An orphan protein from Morganellaceae poses a mixed chemical problem for a binder. Its site consists mostly of strands and loops, where aromatic and aliphatic side chains lie among charged groups and exposed backbone. A partner must cover the nonpolar surfaces without burying polar groups unpaired.

Target sequence: MSISKEQWEKIEGDLKGYFASVDFQYKDTEVSVRRVSSGEGKTVLAVYLDSQIYTGWGRINGEDFNPLVELFWTKRQKSLYSPTKVKKLEKIWGKRRAKKEIPNLHDKFTWYEPWFSKASVLIRQFKRVKELTLKVDNEGDLL

Starting minibinder, 91 residues: MSEEEIKEKVKKVAKELKKKMDGVLDEVLKFKNPDGTPKYKSKEEIKKIFVQYGYFYNAKLNDAVRKFLKKQDLTPEEMKMVMDEYKKELQ

The predicted pose of the binder on its target:
């Protein structure tokens, strides 16, 4: 059963609150979203899989990588070299020589993190997951 | 409420939160890694992780704290004050 537009609106309202607490089901995995402290009076939305977070789940090349994070966590990327540095080197040397001298010039490091800063970003990503269902009480309200 | 009344409310809530968390910490110390080894070495280790509402370890333990704090009917400012005071109590 897909999550309705009205349900997504209710979810977004809850996720913007300080006590945000929404539970989803994806196949055999419970996906839980909670607002947690990130320090200095700031909060973020953290995404738990079966009530747990292990940061090793987000290391794509790590032995603990969990493919579910590609659906439910925040993708982060960092270029080894800044765009400005790359552009400068390519202007000075030309693209062929720049890559020859620095073979990893355009490489990116990618990983996943368990938190979102904005509810709208989380919801836009979760909406794309077709088998995602919302956990509600017997009256259809968020748990 | 006066500034003094808010401060007293905050201290009371922070002390009650510490008491609630001490009970939760006893349960968290029982957690095991998949290989059967203890997940945490001490309450002190857990407390450092849990200062941010159980961030990064277990949603169900976060829920216990969330339910307690929700009952206190705190403003966002009071919530920050409670968490700052609670952090002092942990150290």
């Amino acid at each position: 059963m897909s999550i309705s537009k009205e349900q997504w609106e209710k979810i977004e309202g809850d996720l913007k609150g300080y006590f945000a607490s929404v539970d989803f089901q994806y196949k055999d995995t419970e996906v839980s979203v909670r607002r947690v402290s990130s320090g200095e009076g700031k909060t973020v939305l953290a995404v738990y899989l079966d009530s747990q977070i292990y940061t090793g789940w987000g290391r794509i090349n790590g032995e603990d990588f969990n493919p579910l994070v590609e659906l439910f966590w925040t993708k982060r990327q960092k270029s080894l070299y800044s765009p400005t540095k790359v552009k400068k080197l390519e202007k000075i040397w030309g693209k062929r020589r720049a890559k020859k001298e620095i073979p990893n010039l355009h490489d990116k490091f990618t990983w996943y993190e368990p938190w979102f800063s904005k509810a709208s970003v989380l919801i836009r990503q979760f909406k794309r997951v077709k088998e995602l269902t919302l956990k509600v009480d017997n009256e259809g309200d968020l748990l | 409420m006066s500034e003094e009344e808010i401060k007293e409310k905050v201290k009371k809530v922070a002390k009650e939160l510490k008491k609630k968390m001490d009970g939760v910490l006893d349960e968290v110390l029982k957690f095991k890694n998949p290989d059967g080894t203890p997940k945490y070495k001490s309450k002190e280790e857990i407390k450092k992780i849990f200062v941010q509402y159980g961030y990064f370890y277990n949603a169900k333990l976060n829920d216990a704290v969330r339910k307690f704090l929700k009952k206190q009917d705190l403003t966002p400012e009071e919530m920050k004050m409670v968490m700052d005071e609670y952090k002092k109590e942990l150290q």

All structures and binding effects described here are predicted by computation, and none has been measured. Each step is compared with the parent sequence, the best design up to that point.

## Step 1

Given Tyr55Trp and Lys70Phe, binding is expected to diminish. In the parent sequence, loop residue Tyr55 rests against target Val36, and Lys70 in helix 3 against target Phe19. The variant cannot be placed reliably on the target, so the cost of each bulkier side chain is unknown. Neither is kept.

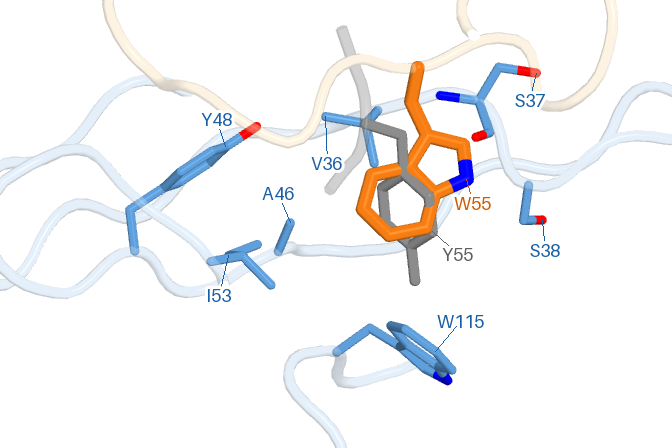
Tyr55Trp near target Val36, Tyr48 and Trp115, with the old side chain gray, the new one orange and target residues blue. In every panel, a dashed line is a polar contact in that particular model; some don't hold up in repeat predictions, and the text doesn't count them.

## Step 2

In the Ala59Leu and Leu69Phe variant, the predicted interaction is greatly strengthened. Both positions lie in helix 3. Leu59 keeps alanine's contacts with target Tyr48 and Ser51, including the backbone hydrogen bond to Ser51, and also reaches target Arg34. Phe69 meets target Phe19 as leucine does, while binder Tyr40 replaces Lys39 in hydrogen bonding to target Gln52. Fuller packing at position 59 is a plausible cause, although it is not isolated. Both changes enter the parent sequence.

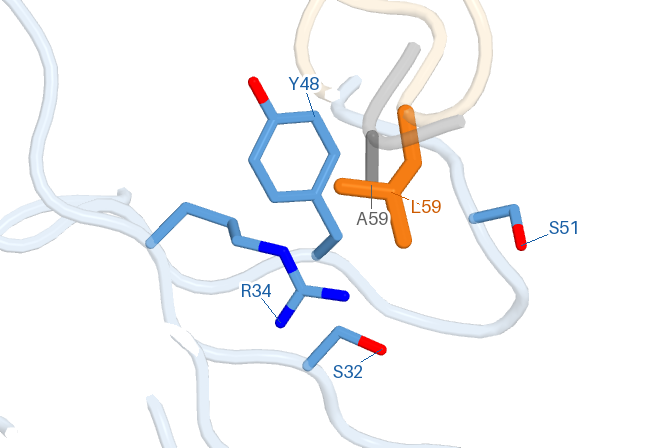
Ala59Leu beside target Ser32, Arg34, Tyr48 and Ser51.

## Step 3

Within the binder, Phe69Tyr and Lys70Tyr sharply decrease predicted affinity. Both parent residues touch target Phe19 from helix 3. Adjacent tyrosines might crowd that ring or bury a hydroxyl, but the variant has no dependable structure to show this. The parent sequence stands.

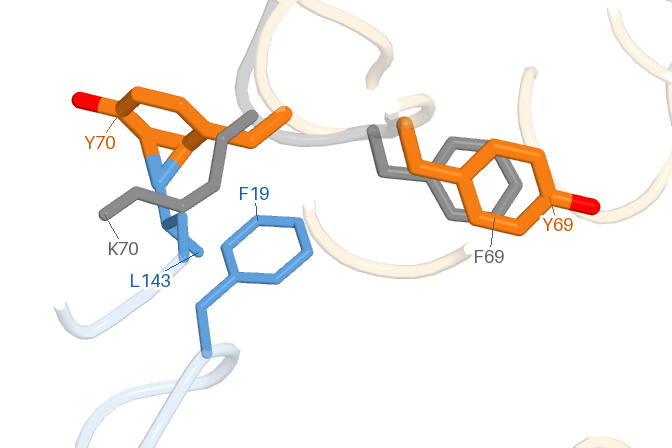
Phe69Tyr and Lys70Tyr near target Phe19 and Leu143.

## Step 4

Tyr57Phe, Phe69Leu and Pro76Glu together give a predicted better binder than the parent sequence. Without the hydroxyl, loop residue 57 still lies against target Ile53 and Thr55 and pairs its backbone with Ile53. Leu69 touches target Tyr18 as well as Phe19, and Glu76 in helix 4 also reaches Tyr18, where proline has no stable contact. Hydrogen bonds appear from binder Gly54 to target Ser37 and from binder Arg66 to the target Phe19 backbone. Broader coverage of the aromatic loop may explain the gain, and all three changes are carried forward.

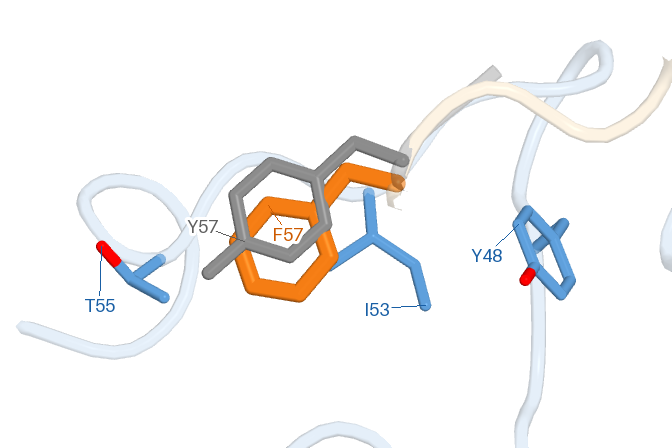
Tyr57Phe beside target Tyr48, Ile53 and Thr55.

## Step 5

The Lys39Thr and Asp63Phe variant looks neither better nor worse in predicted binding. Loop position 39 loses contact with target Gln52, and position 63 in helix 3 gives up its salt bridge to target Arg34. Either these interactions matter little, or new ones compensate, such as binder Asn62 against Arg34. The changes are not adopted.

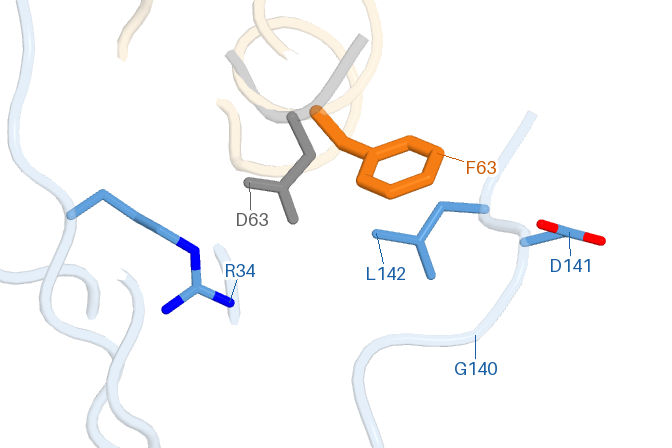
Asp63Phe near target Arg34, Asp141 and Leu142.

## Step 6

Given Tyr53Asn, Leu59Asn and Asp84Tyr, weaker binding is expected. Position 53 in helix 2 leaves target Thr55, and Asn59 keeps its backbone bond but no longer reaches target Arg34. In helix 4, Tyr84 loses the hydrogen bonds that aspartate makes to the backbone of target Glu40 and Gly41. Any of these losses could contribute, and the parent sequence is retained.

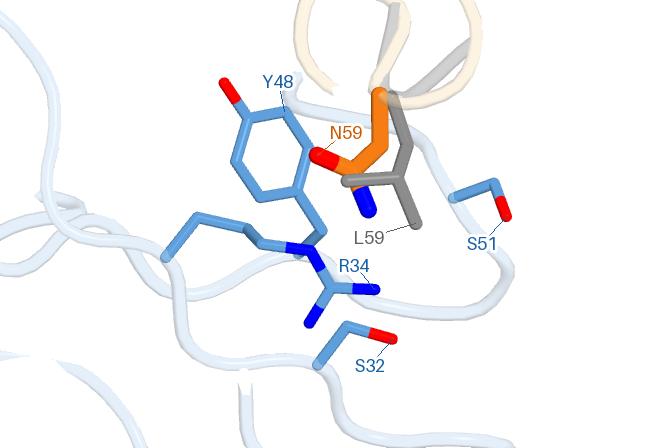
Leu59Asn beside target Arg34, Tyr48 and Ser51.

## Step 7

In the Phe56Trp and Lys67Thr variant, the modelled interaction is greatly weakened. Loop residue Trp56 keeps the backbone bond to target Tyr48 and adds contacts with target Val36, Ile53 and Trp115. However, the binder shifts, and its Gly54 and Tyr55 lose their hold on target Ser37, Val36 and Ala46. Position 67 in helix 3 has no lasting contact in either form. The larger ring may displace its neighbours, although Thr67 could also contribute. Both changes are dropped.

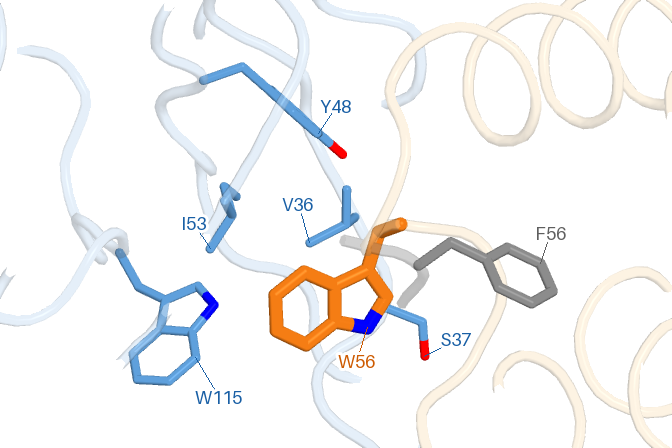
Phe56Trp among target Val36, Tyr48, Ile53 and Trp115.

## Step 8

Within the binder, Phe57Tyr, Leu59Gly and Asp84Lys greatly reduce computed affinity and are not kept. No reliable complex emerges, so any explanation rests on the parent's contacts. Glycine removes the side chain lying against target Arg34 and Tyr48 and may loosen helix 3, while lysine cannot replace aspartate as a hydrogen bond acceptor for the target backbone.

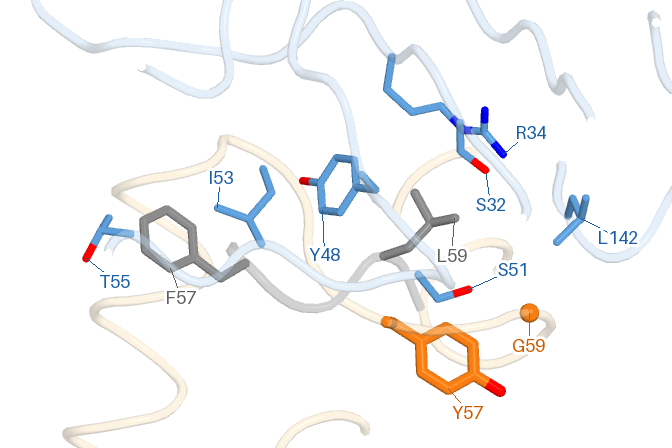
Leu59Gly and Phe57Tyr, laid onto the parent's pose, near target Arg34, Tyr48, Ile53 and Thr55.

## Step 9

Glu76Leu and Met79Phe give a binder predicted to be on par with the parent sequence. In helix 4, Leu76 still touches target Tyr18, and Phe79 spans target Tyr18 and Phe19 as methionine does. The new side chains thus find no new partners, and some contacts elsewhere lapse, including binder Leu69 with Tyr18. The parent sequence stays.

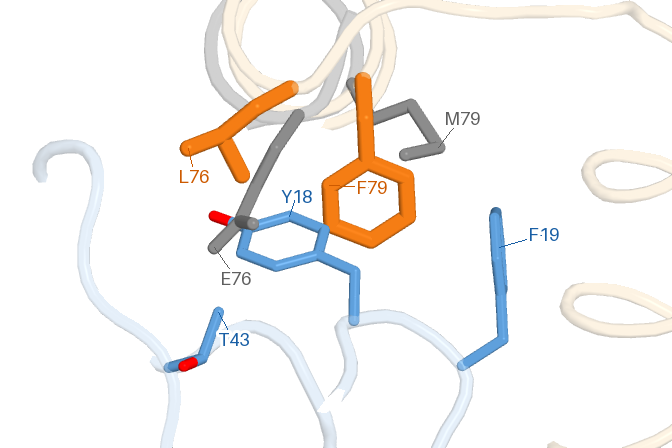
Glu76Leu and Met79Phe near target Tyr18, Phe19 and Thr43.

## Step 10

The Lys39Thr, Leu59Asn and Asp84Glu variant looks like a worse binder in the prediction. Thr39 only grazes target Gln52. The longer Glu84 touches target Gly39 and keeps the bond to Glu40, but loses that to Gly41. Asn59 retains all of leucine's partners here, so any cost at that position may reflect a polar amide replacing a nonpolar surface. None of the changes is kept.

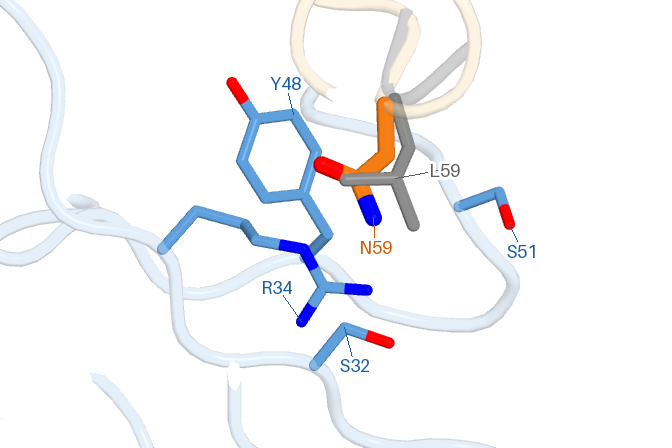
Leu59Asn with target Ser32, Arg34, Tyr48 and Ser51.

## Step 11

Given Tyr55Leu, Lys67Pro and Met83Ile, much weaker binding is expected. In the parent sequence, Tyr55 covers target Val36 and Ala46, and Met83 in helix 4 meets target Ser37. Lys67 has no steady partner, but proline there could disrupt helix 3 because it lacks a backbone amide hydrogen. With no trustworthy placement of the variant, the causes remain unresolved, and it is set aside.

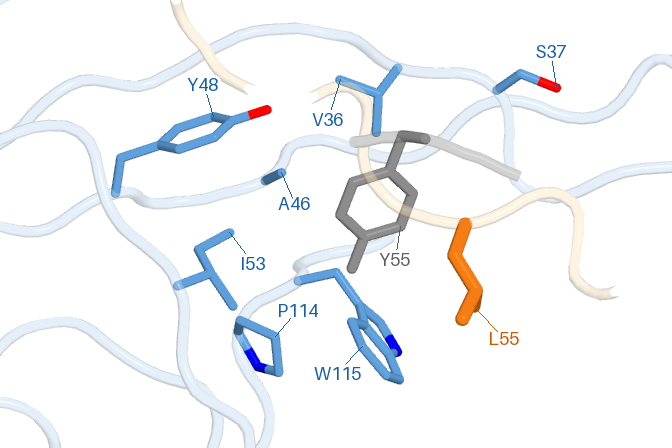
Tyr55Leu near target Val36, Ala46 and Trp115.

## Step 12

In the Leu59Tyr, Asn62Lys and Lys80Arg variant, the predicted interaction is much weaker. Its bound arrangement is uncertain. In the parent sequence, Leu59 and Asn62 of helix 3 lie near target Tyr48, and Lys80 of helix 4 meets target Gly41 and Thr43. Tyr59 may be too large, and Lys62 would bring positive charge toward target Arg34. The changes are discarded.

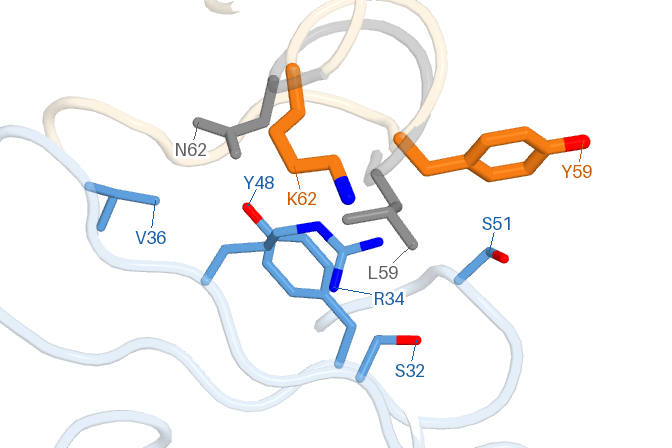
Leu59Tyr and Asn62Lys, laid onto the parent's pose, near target Arg34, Val36 and Tyr48.

## Step 13

Within the binder, Asn62Val and Glu76Phe increase predicted affinity. Whereas asparagine only brushes target Val36 and Tyr48, Val62 sits against both and against target Arg34. Phe76 keeps the contact with target Tyr18 and extends to target Arg35. Binder Lys80 gains a hydrogen bond to the target Gly41 backbone, although binder Tyr55 loses target Ala46. Both changes plausibly improve nonpolar packing, and they pass into the parent sequence with their shares unresolved.

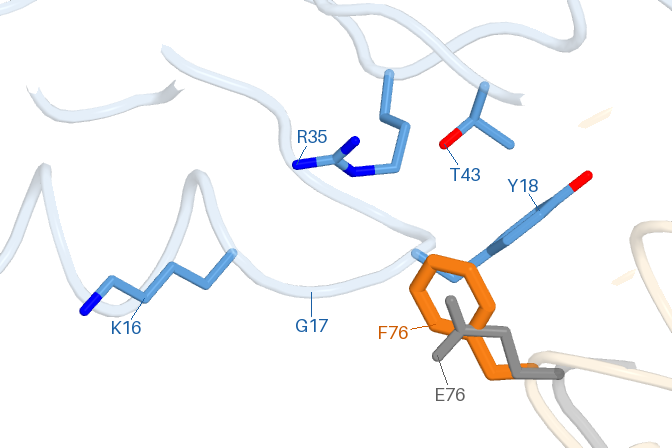
Glu76Phe beside target Tyr18, Arg35 and Thr43.

## Step 14

Phe57Asn and Asn58Arg give a binder predicted to be far poorer than the parent sequence. Asn57 preserves the backbone bond to target Ile53 but loses the ring's packing against Ile53 and Thr55. Loop position 58 remains marginal, and binder Lys39 and Tyr40 both release target Gln52. The backbone bond alone therefore seems insufficient at position 57, though Arg58 may share responsibility. Neither change is retained.

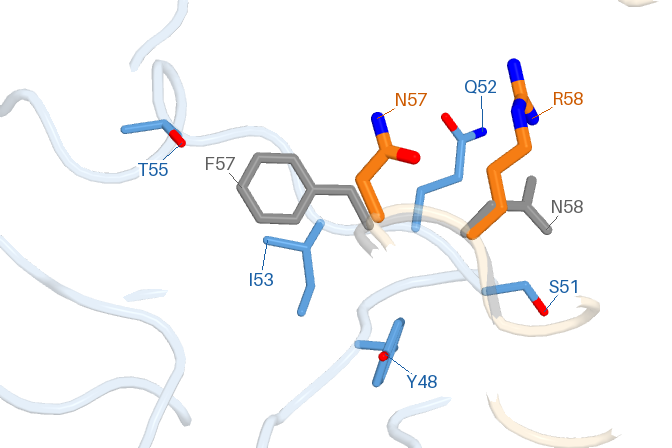
Phe57Asn and Asn58Arg near target Gln52, Ile53 and Thr55.

## Step 15

The Asn58His and Phe76Tyr variant looks about equal to the parent sequence in modelled binding. His58 makes firmer contact with target Gln52, whose hydrogen bond passes from binder Tyr40 to Lys39. Tyr76 stays on target Tyr18 but exchanges contact with target Arg35 for a hydrogen bond to Thr43. These trades appear to balance, and the parent sequence is unchanged.

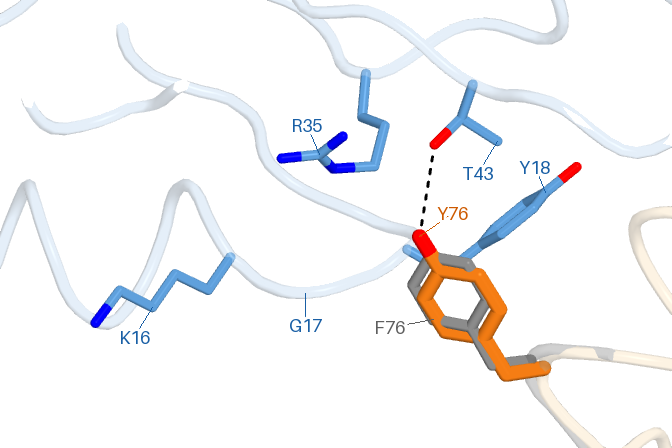
Phe76Tyr beside target Tyr18, Arg35 and Thr43.

## Step 16

Given Tyr55Glu, Phe76Lys and Gln91Arg, binding is expected to fall steeply. Glu55 still touches target Val36, but placing a carboxylate against a nonpolar side chain is probably costly. Lys76 keeps target Tyr18 and loses Arg35, while the binder's terminal residue 91 stays unengaged. Binder Val62 also parts from target Val36. The changes are not carried forward.

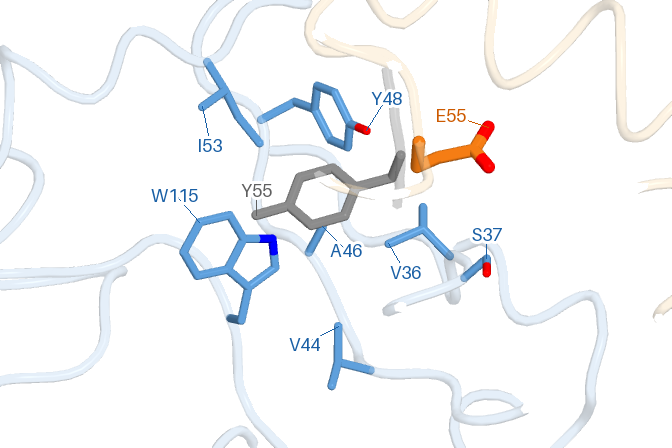
Tyr55Glu among target Val36, Ala46, Tyr48 and Trp115.

## Step 17

In the Leu69Pro and Phe76Tyr variant, the computed interaction is greatly weakened. Pro69 loses target Tyr18 and Phe19, the binder shifts, and Tyr76 leaves target Tyr18 and Arg35 to skim Gly39 and Gly41. Since Tyr76 is tolerated in step 15, distortion of helix 3 by proline is the likelier cause. The parent sequence is kept.

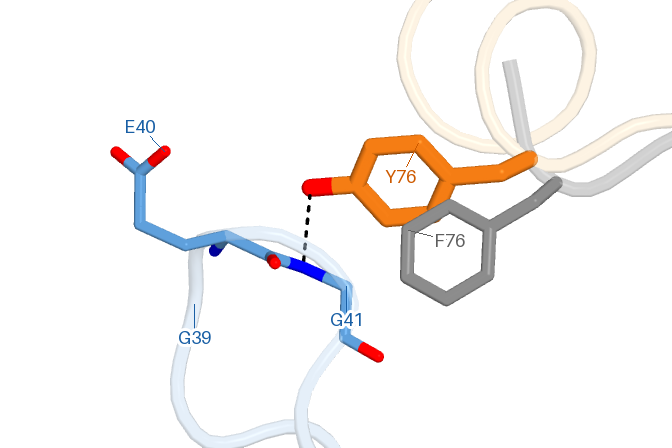
Phe76Tyr near target Gly39, Glu40 and Gly41, with the parent binder laid onto the new pose.

## The resulting design

The best design overall is the step 13 variant, which differs from the start by Tyr57Phe, Ala59Leu, Asn62Val and Pro76Phe. It is predicted to bind far better than the start, and its interface is modelled with confidence.

Final sequence: MSEEEIKEKVKKVAKELKKKMDGVLDEVLKFKNPDGTPKYKSKEEIKKIFVQYGYFFNLKLVDAVRKFLKKQDLTFEEMKMVMDEYKKELQ

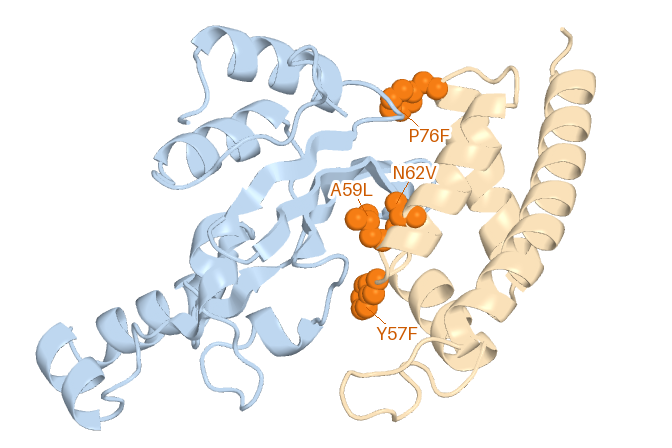
The final complex, with the target pale blue, the binder pale orange and side chains that differ from the start as orange spheres.

The predictions favor moderately sized nonpolar side chains over the target's strands: leucine at binder position 59 and valine at 62 against target Arg34 and Tyr48, Tyr55 on target Val36, and Phe57 on target Ile53 and Thr55. Around target Tyr18 and Phe19, they favor a nonpolar cluster of binder Leu69, Phe76 and Met79, with some latitude at 76 and 79. Hydrogen bonds complete the interface, from the binder backbone at 54, 56, 57 and 59, and from the short carboxylate of binder Asp84 to the backbone of target Glu40 and Gly41. The salt bridge from binder Asp63 appears dispensable.

Because changes come in groups, the cautions are inferences. The predictions disfavor variants with proline in helix 3, tryptophan at 55 or 56, negative charge at 55, asparagine at 57, aromatic rings at 70, or replacements for Asp84. At position 59, they favor leucine over the smaller, polar and bulkier alternatives tried.